User: Which surface of the target does this minibinder cover? The target is a DUF2087 domain-containing protein from Gammaproteobacteria.

Target sequence: MTALEEAEDLLRKLLRPGRLQGFPSHPDRRDTVLAVAAGALMRRHPYGEKEINELLIDWLKSVRARIDHVTLRRRMVDCGFLKRTRDGSRYLLNYGRVAGVLGDPAPRVDAGVILANARHRTTRT

Starting binder: QSEARRRRRRRARLHQFLEGLLETRRAIRRQGAGSIYAPFYSPRELEREIRETARAIRREERAARRERRRQQ

Folding the sequences together gives this model.
């Protein structure tokens, strides 16, 4: 099973209730979720705080999460998926960390589509 | 069997992460302050991450060898 298939399977399980209820406590599962969220970001692009916040808010909305974007951003920094400048003004995707979880090139995993498909389970073919 | 598969995947993930760190270090060495990476990494912290990742790889390799011996 590929890293993509494993990530999609995990997200299907996590999104079964119709929303992302929280970050998994198990480090491997947590890292997969964070790596998927990081897929919303461009490589080699220094983000300002407002810019990255808007993208993270959009991603959280796509999975109907009740987690705020500051909590997500902090987790991504703490777990190494984002780097932050010392003055806190800029954020950079740590692509090597993402590729370490999802493979290189890192596949795009669209959690919003996975949630949409889970909400239509009774009609799938 | 499934533990061996899990260890192989973890080692592969660690190697990918290490390669990314080494690429970042090379870019900073080549481009200096002009590198997009330079404001995000202290040289000391980058070297520490490289060392820690390399140690993690060695730990996983040792564990894989011990597991093979137990199963033989």
């Amino acid at each position: 099973m590929t890293a993509l298939e494993e990530a999609e399977d995990l997200l299907r399980k996590l999104l079964r209730p119709g929303r992302l209820q929280g970050f998994p406590s198990h480090p491997d599962r947590r890292d997969t979720v964070l790596a998927v969220a990081a897929g919303a970001l461009m490589r080699r692009h220094p983000y300002g705080e407002k810019e990255i916040n808007e993208l993270l808010i959009d991603w959280l909305k796509s999975v109907r999460a009740r987690i705020d974007h500051v909590t997500l951003r902090r987790r991504m920094v703490d777990c190494g998926f984002l780097k932050r400048t010392r003055d806190g003004s800029r954020y950079l995707l740590n692509y090597g960390r993402v590729a370490g979880v999802l493979g290189d090139p890192a596949p795009r995993v669209d959690a919003g589509v996975i949630l949409a498909n889970a909400r239509h389970r009774t009609t799938r073919t | 069997q499934s533990e061996a598969r899990r260890r192989r995947r973890r080692r592969a993930r660690l190697h990918q992460f290490l390669e990314g760190l080494l690429e970042t270090r090379r870019a900073i060495r080549r481009q200096g302050a002009g590198s997009i990476y330079a404001p995000f990494y202290s040289p000391r912290e980058l070297e520490r991450e490289i060392r820690e990742t390399a140690r993690a790889i060695r730990r996983e390799e040792r564990a894989a060898r011990r597991e093979r011996r137990r199963q033989q």

Advisor: The binder's first helix lies against the target's helical Glu6, Arg97 and Gly100. Its loop covers the target's strand residues Lys83, Arg84 and Leu92 and the nearby Arg44 and Pro46, while its second helix also reaches Lys83. All structures and outcomes here are computed, with no measurements behind them. Each mutant is compared with the parent, the best binder so far.

User: Helix residue Arg13 rests on target Gly100, and loop residue Phe40 sits among target Pro46, Lys83, Arg84, Thr85, Arg90, Tyr91 and Leu92. What do Arg13→Met and Phe40→Leu do?

Advisor: The mutant ranks far worse and cannot be placed reliably on the target. A charge and a ring disappear together, so neither can be blamed alone.

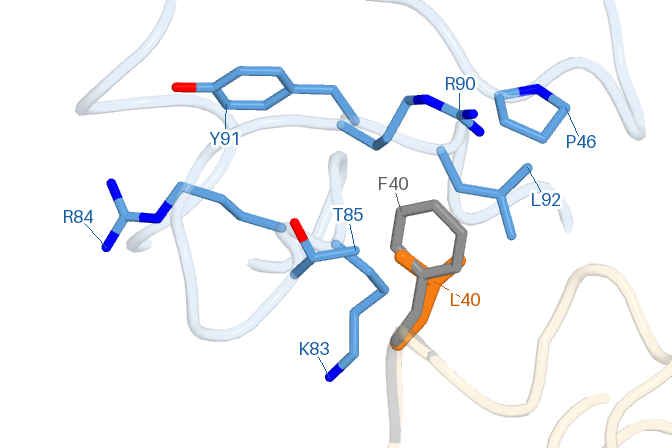
Phe40→Leu is overlaid on the parent's pose near target Pro46, Lys83 and Leu92, with the old side chain gray, the new one orange and target residues blue. These views use one predicted model apiece and draw its polar contacts as dashes; some don't hold up in repeat predictions, and the text doesn't count them.

User: And Arg13→Lys with Phe40→His, at the same sites?

Advisor: Predicted binding is much weaker, with no dependable pose. Histidine may be too polar for the patch around target Pro46 and Leu92, though Lys13 could also matter.

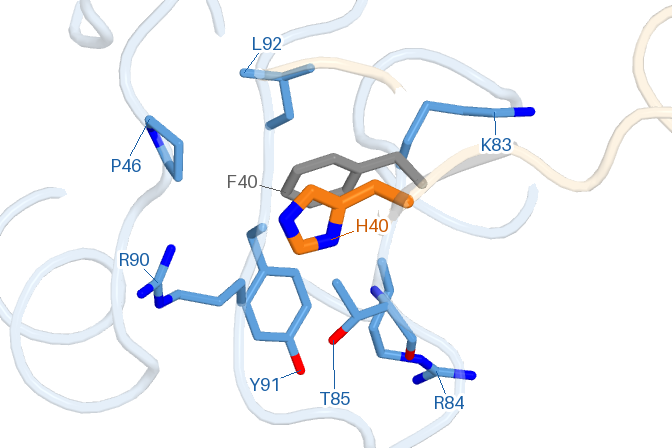
Phe40→His is overlaid on the parent's pose near target Pro46 and Leu92.

User: In the first helix, Arg9 forms a salt bridge with target Glu6, and Gln16 touches target Gly100. What about Arg9→Lys and Gln16→Ser?

Advisor: The ranking is about the same, so the parent stays. Lysine keeps the salt bridge and serine touches target Ala99, suggesting that either positive side chain serves at 9 and that 16 need not be long.

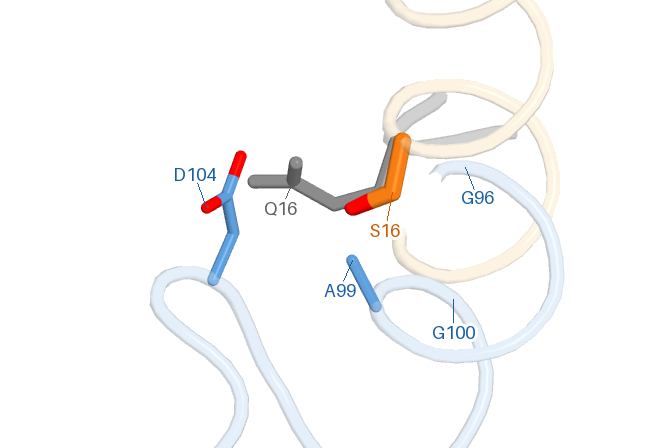
Gln16→Ser appears beside target Ala99 and Gly100.

User: Next to Phe40, Tyr41 leans on target Lys83. How do Phe40→Tyr and Tyr41→Glu fare?

Advisor: They rank far worse, leaving the pose uncertain. Burying the added hydroxyl at 40 may be costly, as may losing the ring at 41.

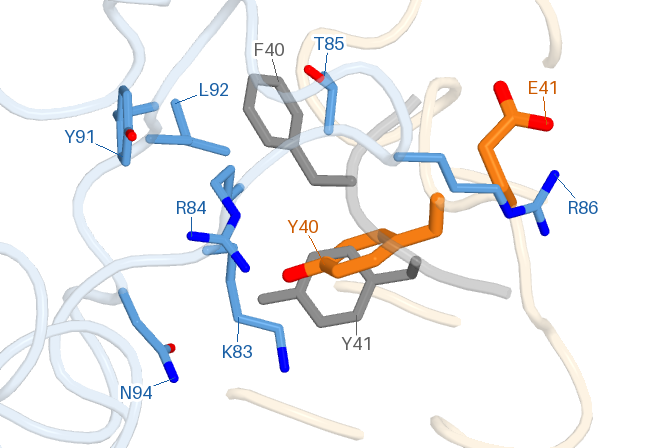
Phe40→Tyr and Tyr41→Glu are overlaid on the parent's pose near target Lys83 and Leu92.

User: Loop residue Ile36 touches target Arg44. Suppose Ile36→Phe joins Arg9→Lys and Arg13→Lys, which face target Glu6 and Gly100?

Advisor: Predicted binding weakens sharply, and no trustworthy pose emerges. Lys9 is tolerated in an earlier mutant, so suspicion falls on Lys13 or the bulkier Phe36.

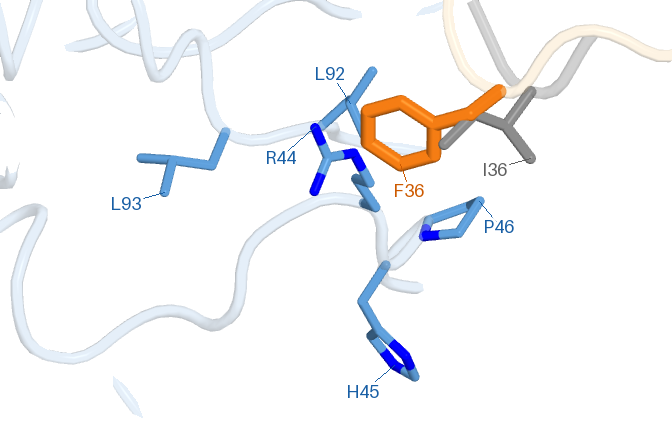
Ile36→Phe is overlaid on the parent's pose near target Arg44 and Pro46.

User: Helix residue Arg10 has no lasting target contact, while loop residue Tyr37 lies on target Leu92. What follows from Arg10→Gln and Tyr37→Ser?

Advisor: This mutant ranks worse. Gln10 also stays clear of the target, and Ser37 only grazes Leu92, so lost cover over that leucine is a plausible cause.

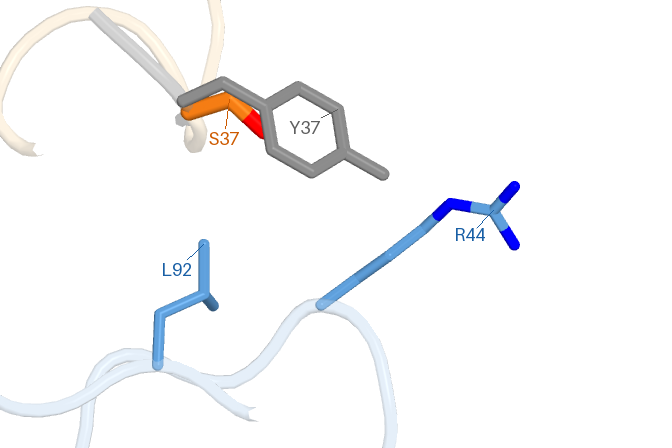
Tyr37→Ser appears with target Arg44 and Leu92.

User: Glu49, in the second helix, pairs with target Lys83, which Phe40 also touches. What about Phe40→Ile with Glu49→Leu?

Advisor: Predicted binding is far weaker, and the binder's position is unresolved. Leucine cannot form the salt bridge, and isoleucine's branching may fit poorly at 40.

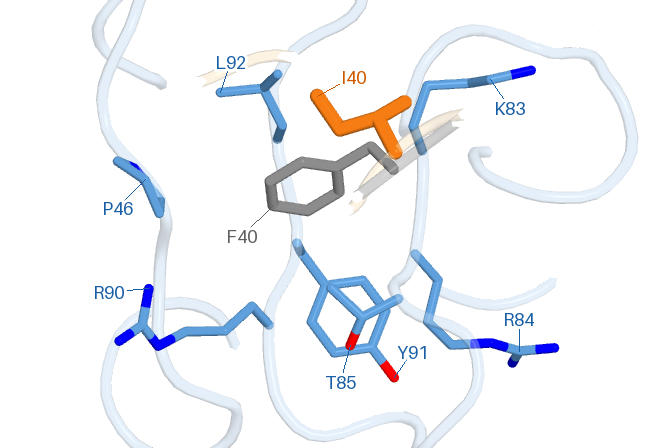
Phe40→Ile is overlaid on the parent's pose near target Lys83 and Leu92.

User: Gln1, at the binder's tip, makes no regular target contact, while Arg13 and Gln16 both meet target Gly100. What about Gln1→Ser, Arg13→Gln and Gln16→Ala?

Advisor: The mutant ranks better and becomes the parent. Gln13 stays against Gly100 and hydrogen-bonds to its backbone, Ala16 touches target Ala99, and Ser1 remains free. Glycine leaves the backbone accessible, which may suit an amide, although no mutation is isolated here.

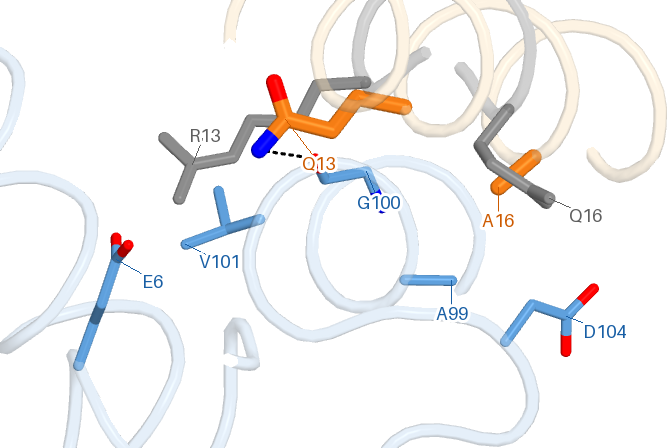
Arg13→Gln and Gln16→Ala appear with target Ala99 and Gly100.

User: Ala16 now touches target Ala99, with Phe40 and Tyr41 still at target Lys83. How do Ala16→Asn, Phe40→Tyr and Tyr41→Asp compare?

Advisor: They rank far worse, without a credible pose. Tyr40 again accompanies an acid at 41, so their effects remain entangled, now with Asn16 too.

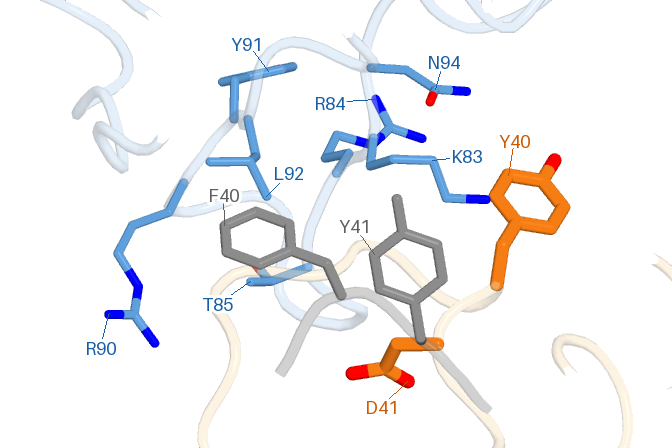
Phe40→Tyr and Tyr41→Asp are overlaid on the parent's pose near target Lys83 and Leu92.

User: In the first helix, Phe17 covers target Gly96 and Arg97, and Glu23 pairs with target Arg44. What if Phe17→Tyr and Glu23→Asn accompany Phe40→Gly in the loop?

Advisor: Predicted binding is much weaker, with no reliable placement. Glycine probably leaves the patch under position 40 empty and loosens the loop, though the helix mutations may contribute.

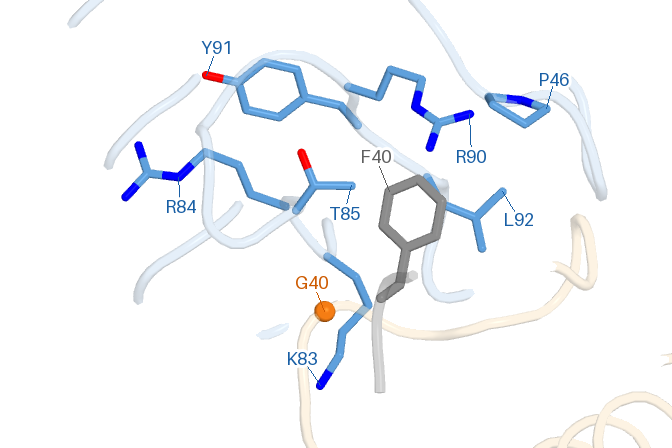
Phe40→Gly is overlaid on the parent's pose near target Pro46 and Leu92.

User: Loop residue Pro39 brushes target Thr85 and Arg90, both also reached by Phe40. And Pro39→Gln with Phe40→Trp?

Advisor: The pair ranks far worse, and its pose is undetermined. Tryptophan may be too large, or the loop may need proline's rigidity.

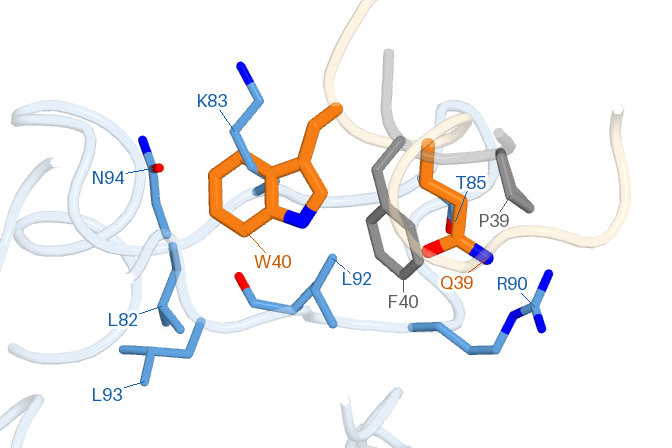
Pro39→Gln and Phe40→Trp are overlaid on the parent's pose near target Thr85, Arg90 and Leu92.

User: What about Phe17→Ile and Phe40→Met, replacing the rings at target Arg97 and Leu92?

Advisor: Predicted binding is far weaker, and no clear pose forms. Both replacements are hydrophobic, so shape may matter at one or both sites.

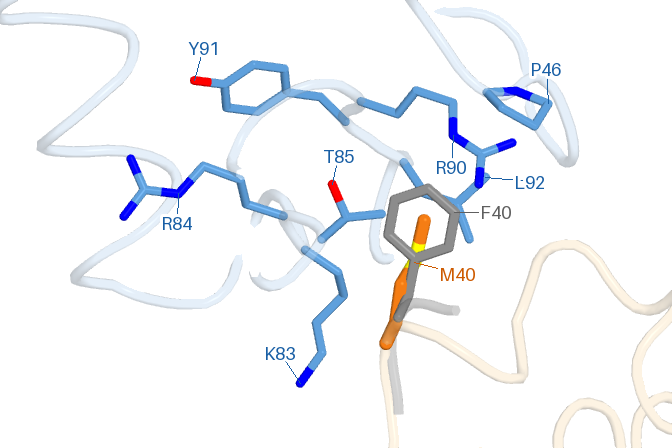
Phe40→Met is overlaid on the parent's pose near target Pro46 and Leu92.

User: Gln13 hydrogen-bonds to the backbone of target Gly100, and Ala16 meets target Ala99. What do Gln13→Tyr and Ala16→Ser give?

Advisor: A far worse ranking. Tyr13 lies against target Gly100 and Gly103 without the backbone bond, while Ser16 hydrogen-bonds to target Asp104. Since Ser16 is tolerated earlier, the bulky tyrosine is the likelier cause.

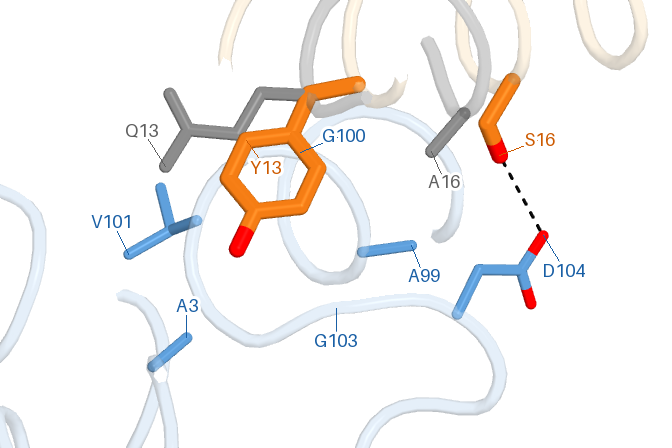
Gln13→Tyr and Ala16→Ser appear with target Gly100, Gly103 and Asp104.

User: Arg9 bonds to target Glu6 and the Met1 backbone, Gln13 to Gly100, and Phe40 covers Leu92. How about Arg9→His, Gln13→Leu and Phe40→Trp?

Advisor: Predicted binding weakens greatly, and the pose is unsettled. Mostly neutral histidine is a poor salt-bridge partner, leucine's side chain cannot hydrogen-bond, and tryptophan adds bulk; any could be responsible.

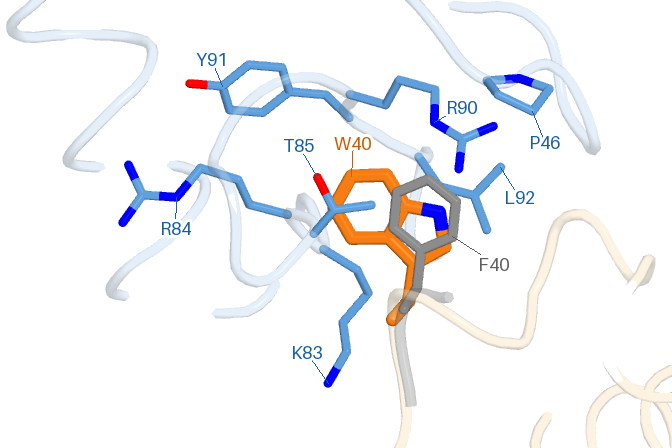
Phe40→Trp is overlaid on the parent's pose near target Lys83 and Leu92.

User: Phe17 lies over target Gly96 and Arg97, and Gly20, a helical turn along, just reaches Gly96. What happens with Phe17→Ser and Gly20→Asp?

Advisor: Predicted binding is stronger, and this mutant takes over as parent. Asp20 forms a salt bridge with target Arg43, rests on Tyr95 and Gly96, and hydrogen-bonds to the Gly96 backbone, which Ser17 hardly contacts. Binder Ala16 also gains target Asp104, and Tyr37 bonds to target Arg44. The acid seems well matched to this basic edge, and the smaller serine may make room.

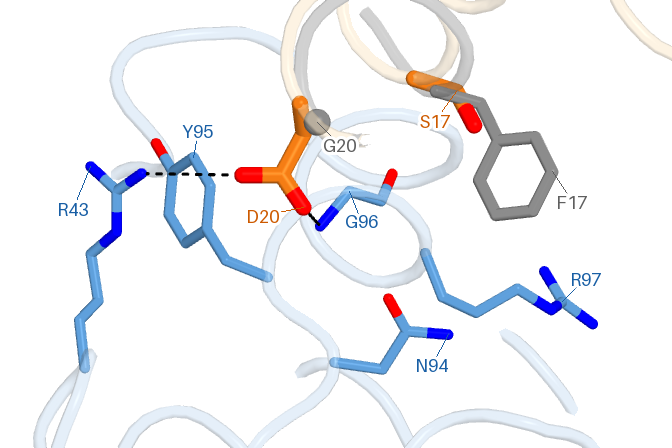
Phe17→Ser and Gly20→Asp appear with target Arg43, Tyr95 and Gly96.

User: Glu23 and Tyr37 both bond to target Arg44, Tyr37 also covers Leu92, and Tyr41 touches Lys83. What about Glu23→Ala, Tyr37→Glu and Tyr41→Phe?

Advisor: The ranking barely moves, and the parent is retained. Ala23 loses contact, but Glu37 supplies a salt bridge to Arg44, perhaps compensating for that and for leaving Leu92. Phe41 still touches Lys83, and Ser17 gains a hydrogen bond to the target's Gly96 backbone.

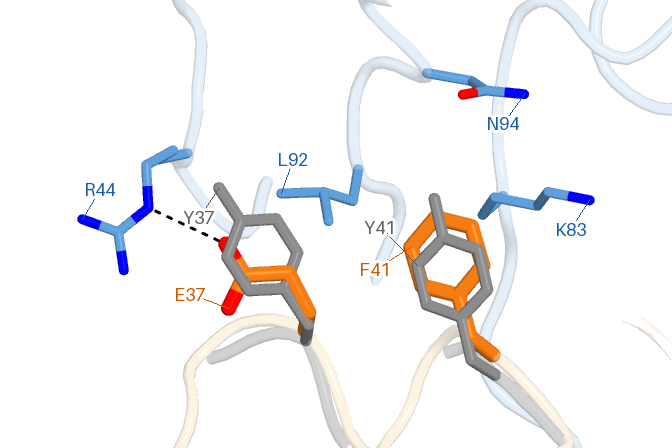
Tyr37→Glu and Tyr41→Phe appear with target Arg44, Lys83 and Leu92.

User: With Asp20 paired to target Arg43, Tyr37 at Arg44 and Leu92, and Tyr41 at Lys83, what do Asp20→Val, Tyr37→Gln and Tyr41→Glu do?

Advisor: The mutant ranks far worse and adopts a different pose. Val20 lands on target Leu92, Gln37 skims Val77 and Asp78, and Glu41 bonds to Lys83 and Asn94. Those new bonds apparently cannot replace the anchors lost at 20 and 37.

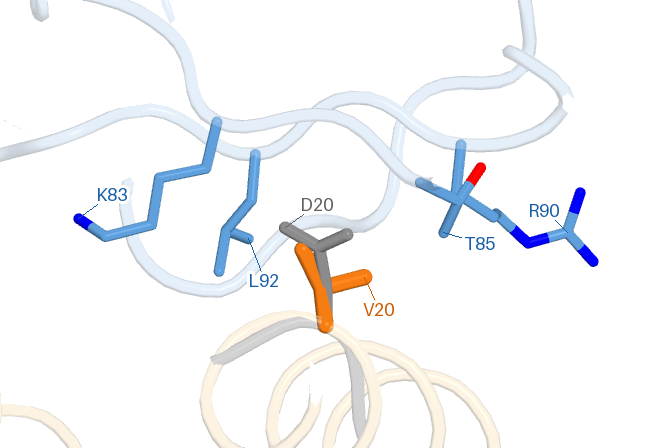
Asp20→Val appears near target Lys83 and Leu92, with the parent overlaid on the mutant's pose.

User: Phe40 still fills the patch around target Pro46 and Leu92, and Tyr41 rests on Lys83. How do Phe40→Leu and Tyr41→Phe fare?

Advisor: They rank better and are carried forward. The pose shifts: Leu40 keeps the old contacts except target Tyr91 and adds a backbone hydrogen bond to Lys83, while Phe41 reaches both Lys83 and Leu92. Binder Gln13 gains target Gly96 and Arg97, and Ala16 trades target Asp104 for Tyr95. Hydrogen bonds from Arg9 and Gln13 to the target's Met1 and Val101 backbones are lost.

The smaller leucine may let the loop settle differently. It ranks far worse alongside Met13 in the starting binder, so its value probably depends on context.

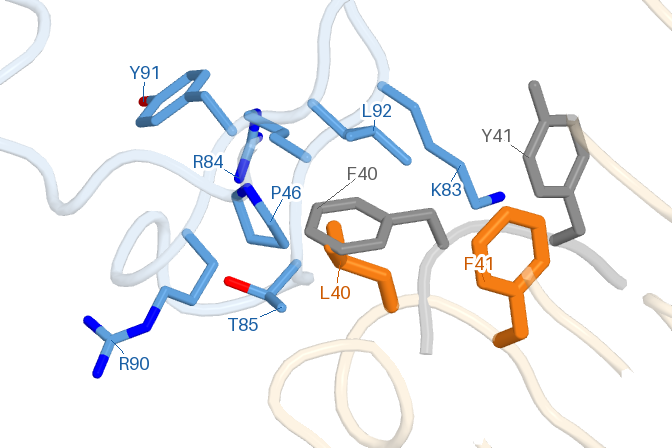
Phe40→Leu and Tyr41→Phe appear with target Pro46, Lys83 and Leu92.

User: Which design is best overall, and what does this target want?

Advisor: That last mutant is best, ranking far better than the start with a confidently predicted interface. It carries Gln1→Ser, Arg13→Gln, Gln16→Ala, Phe17→Ser, Gly20→Asp, Phe40→Leu and Tyr41→Phe.

Final binder: SSEARRRRRRRAQLHASLEDLLETRRAIRRQGAGSIYAPLFSPRELEREIRETARAIRREERAARRERRRQQ

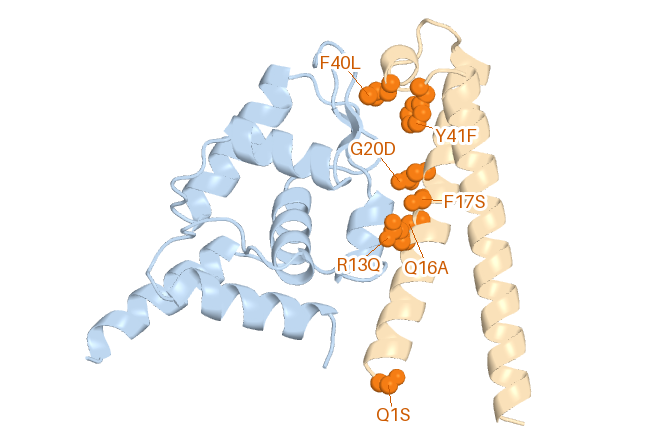
The final complex shows the target in pale blue, the binder in pale orange and the side chains changed from the start as orange spheres.

The predictions favor a hydrophobic loop flanked by complementary charges. Binder Leu40 and Phe41 cover the patch around target Lys83 and Leu92, while Ile36 and Tyr37 meet Pro46. Acids answer the target's basic residues: binder Glu19 and Asp20 pair with Arg43 and Arg44, and Glu45 and Glu49 with Lys83. Binder Arg5 and Arg9 pair with target Glu6. Against the target helix from Tyr95 to Gly100, the favored side chains are glutamine at 13 and small ones at 16 and 17.

They disfavor anything but leucine or phenylalanine among the residues tried at 40, acids at 41, tyrosine at 13, serine at 37 and valine at 20. Every mutant combines mutations, so these preferences for single positions remain inferences.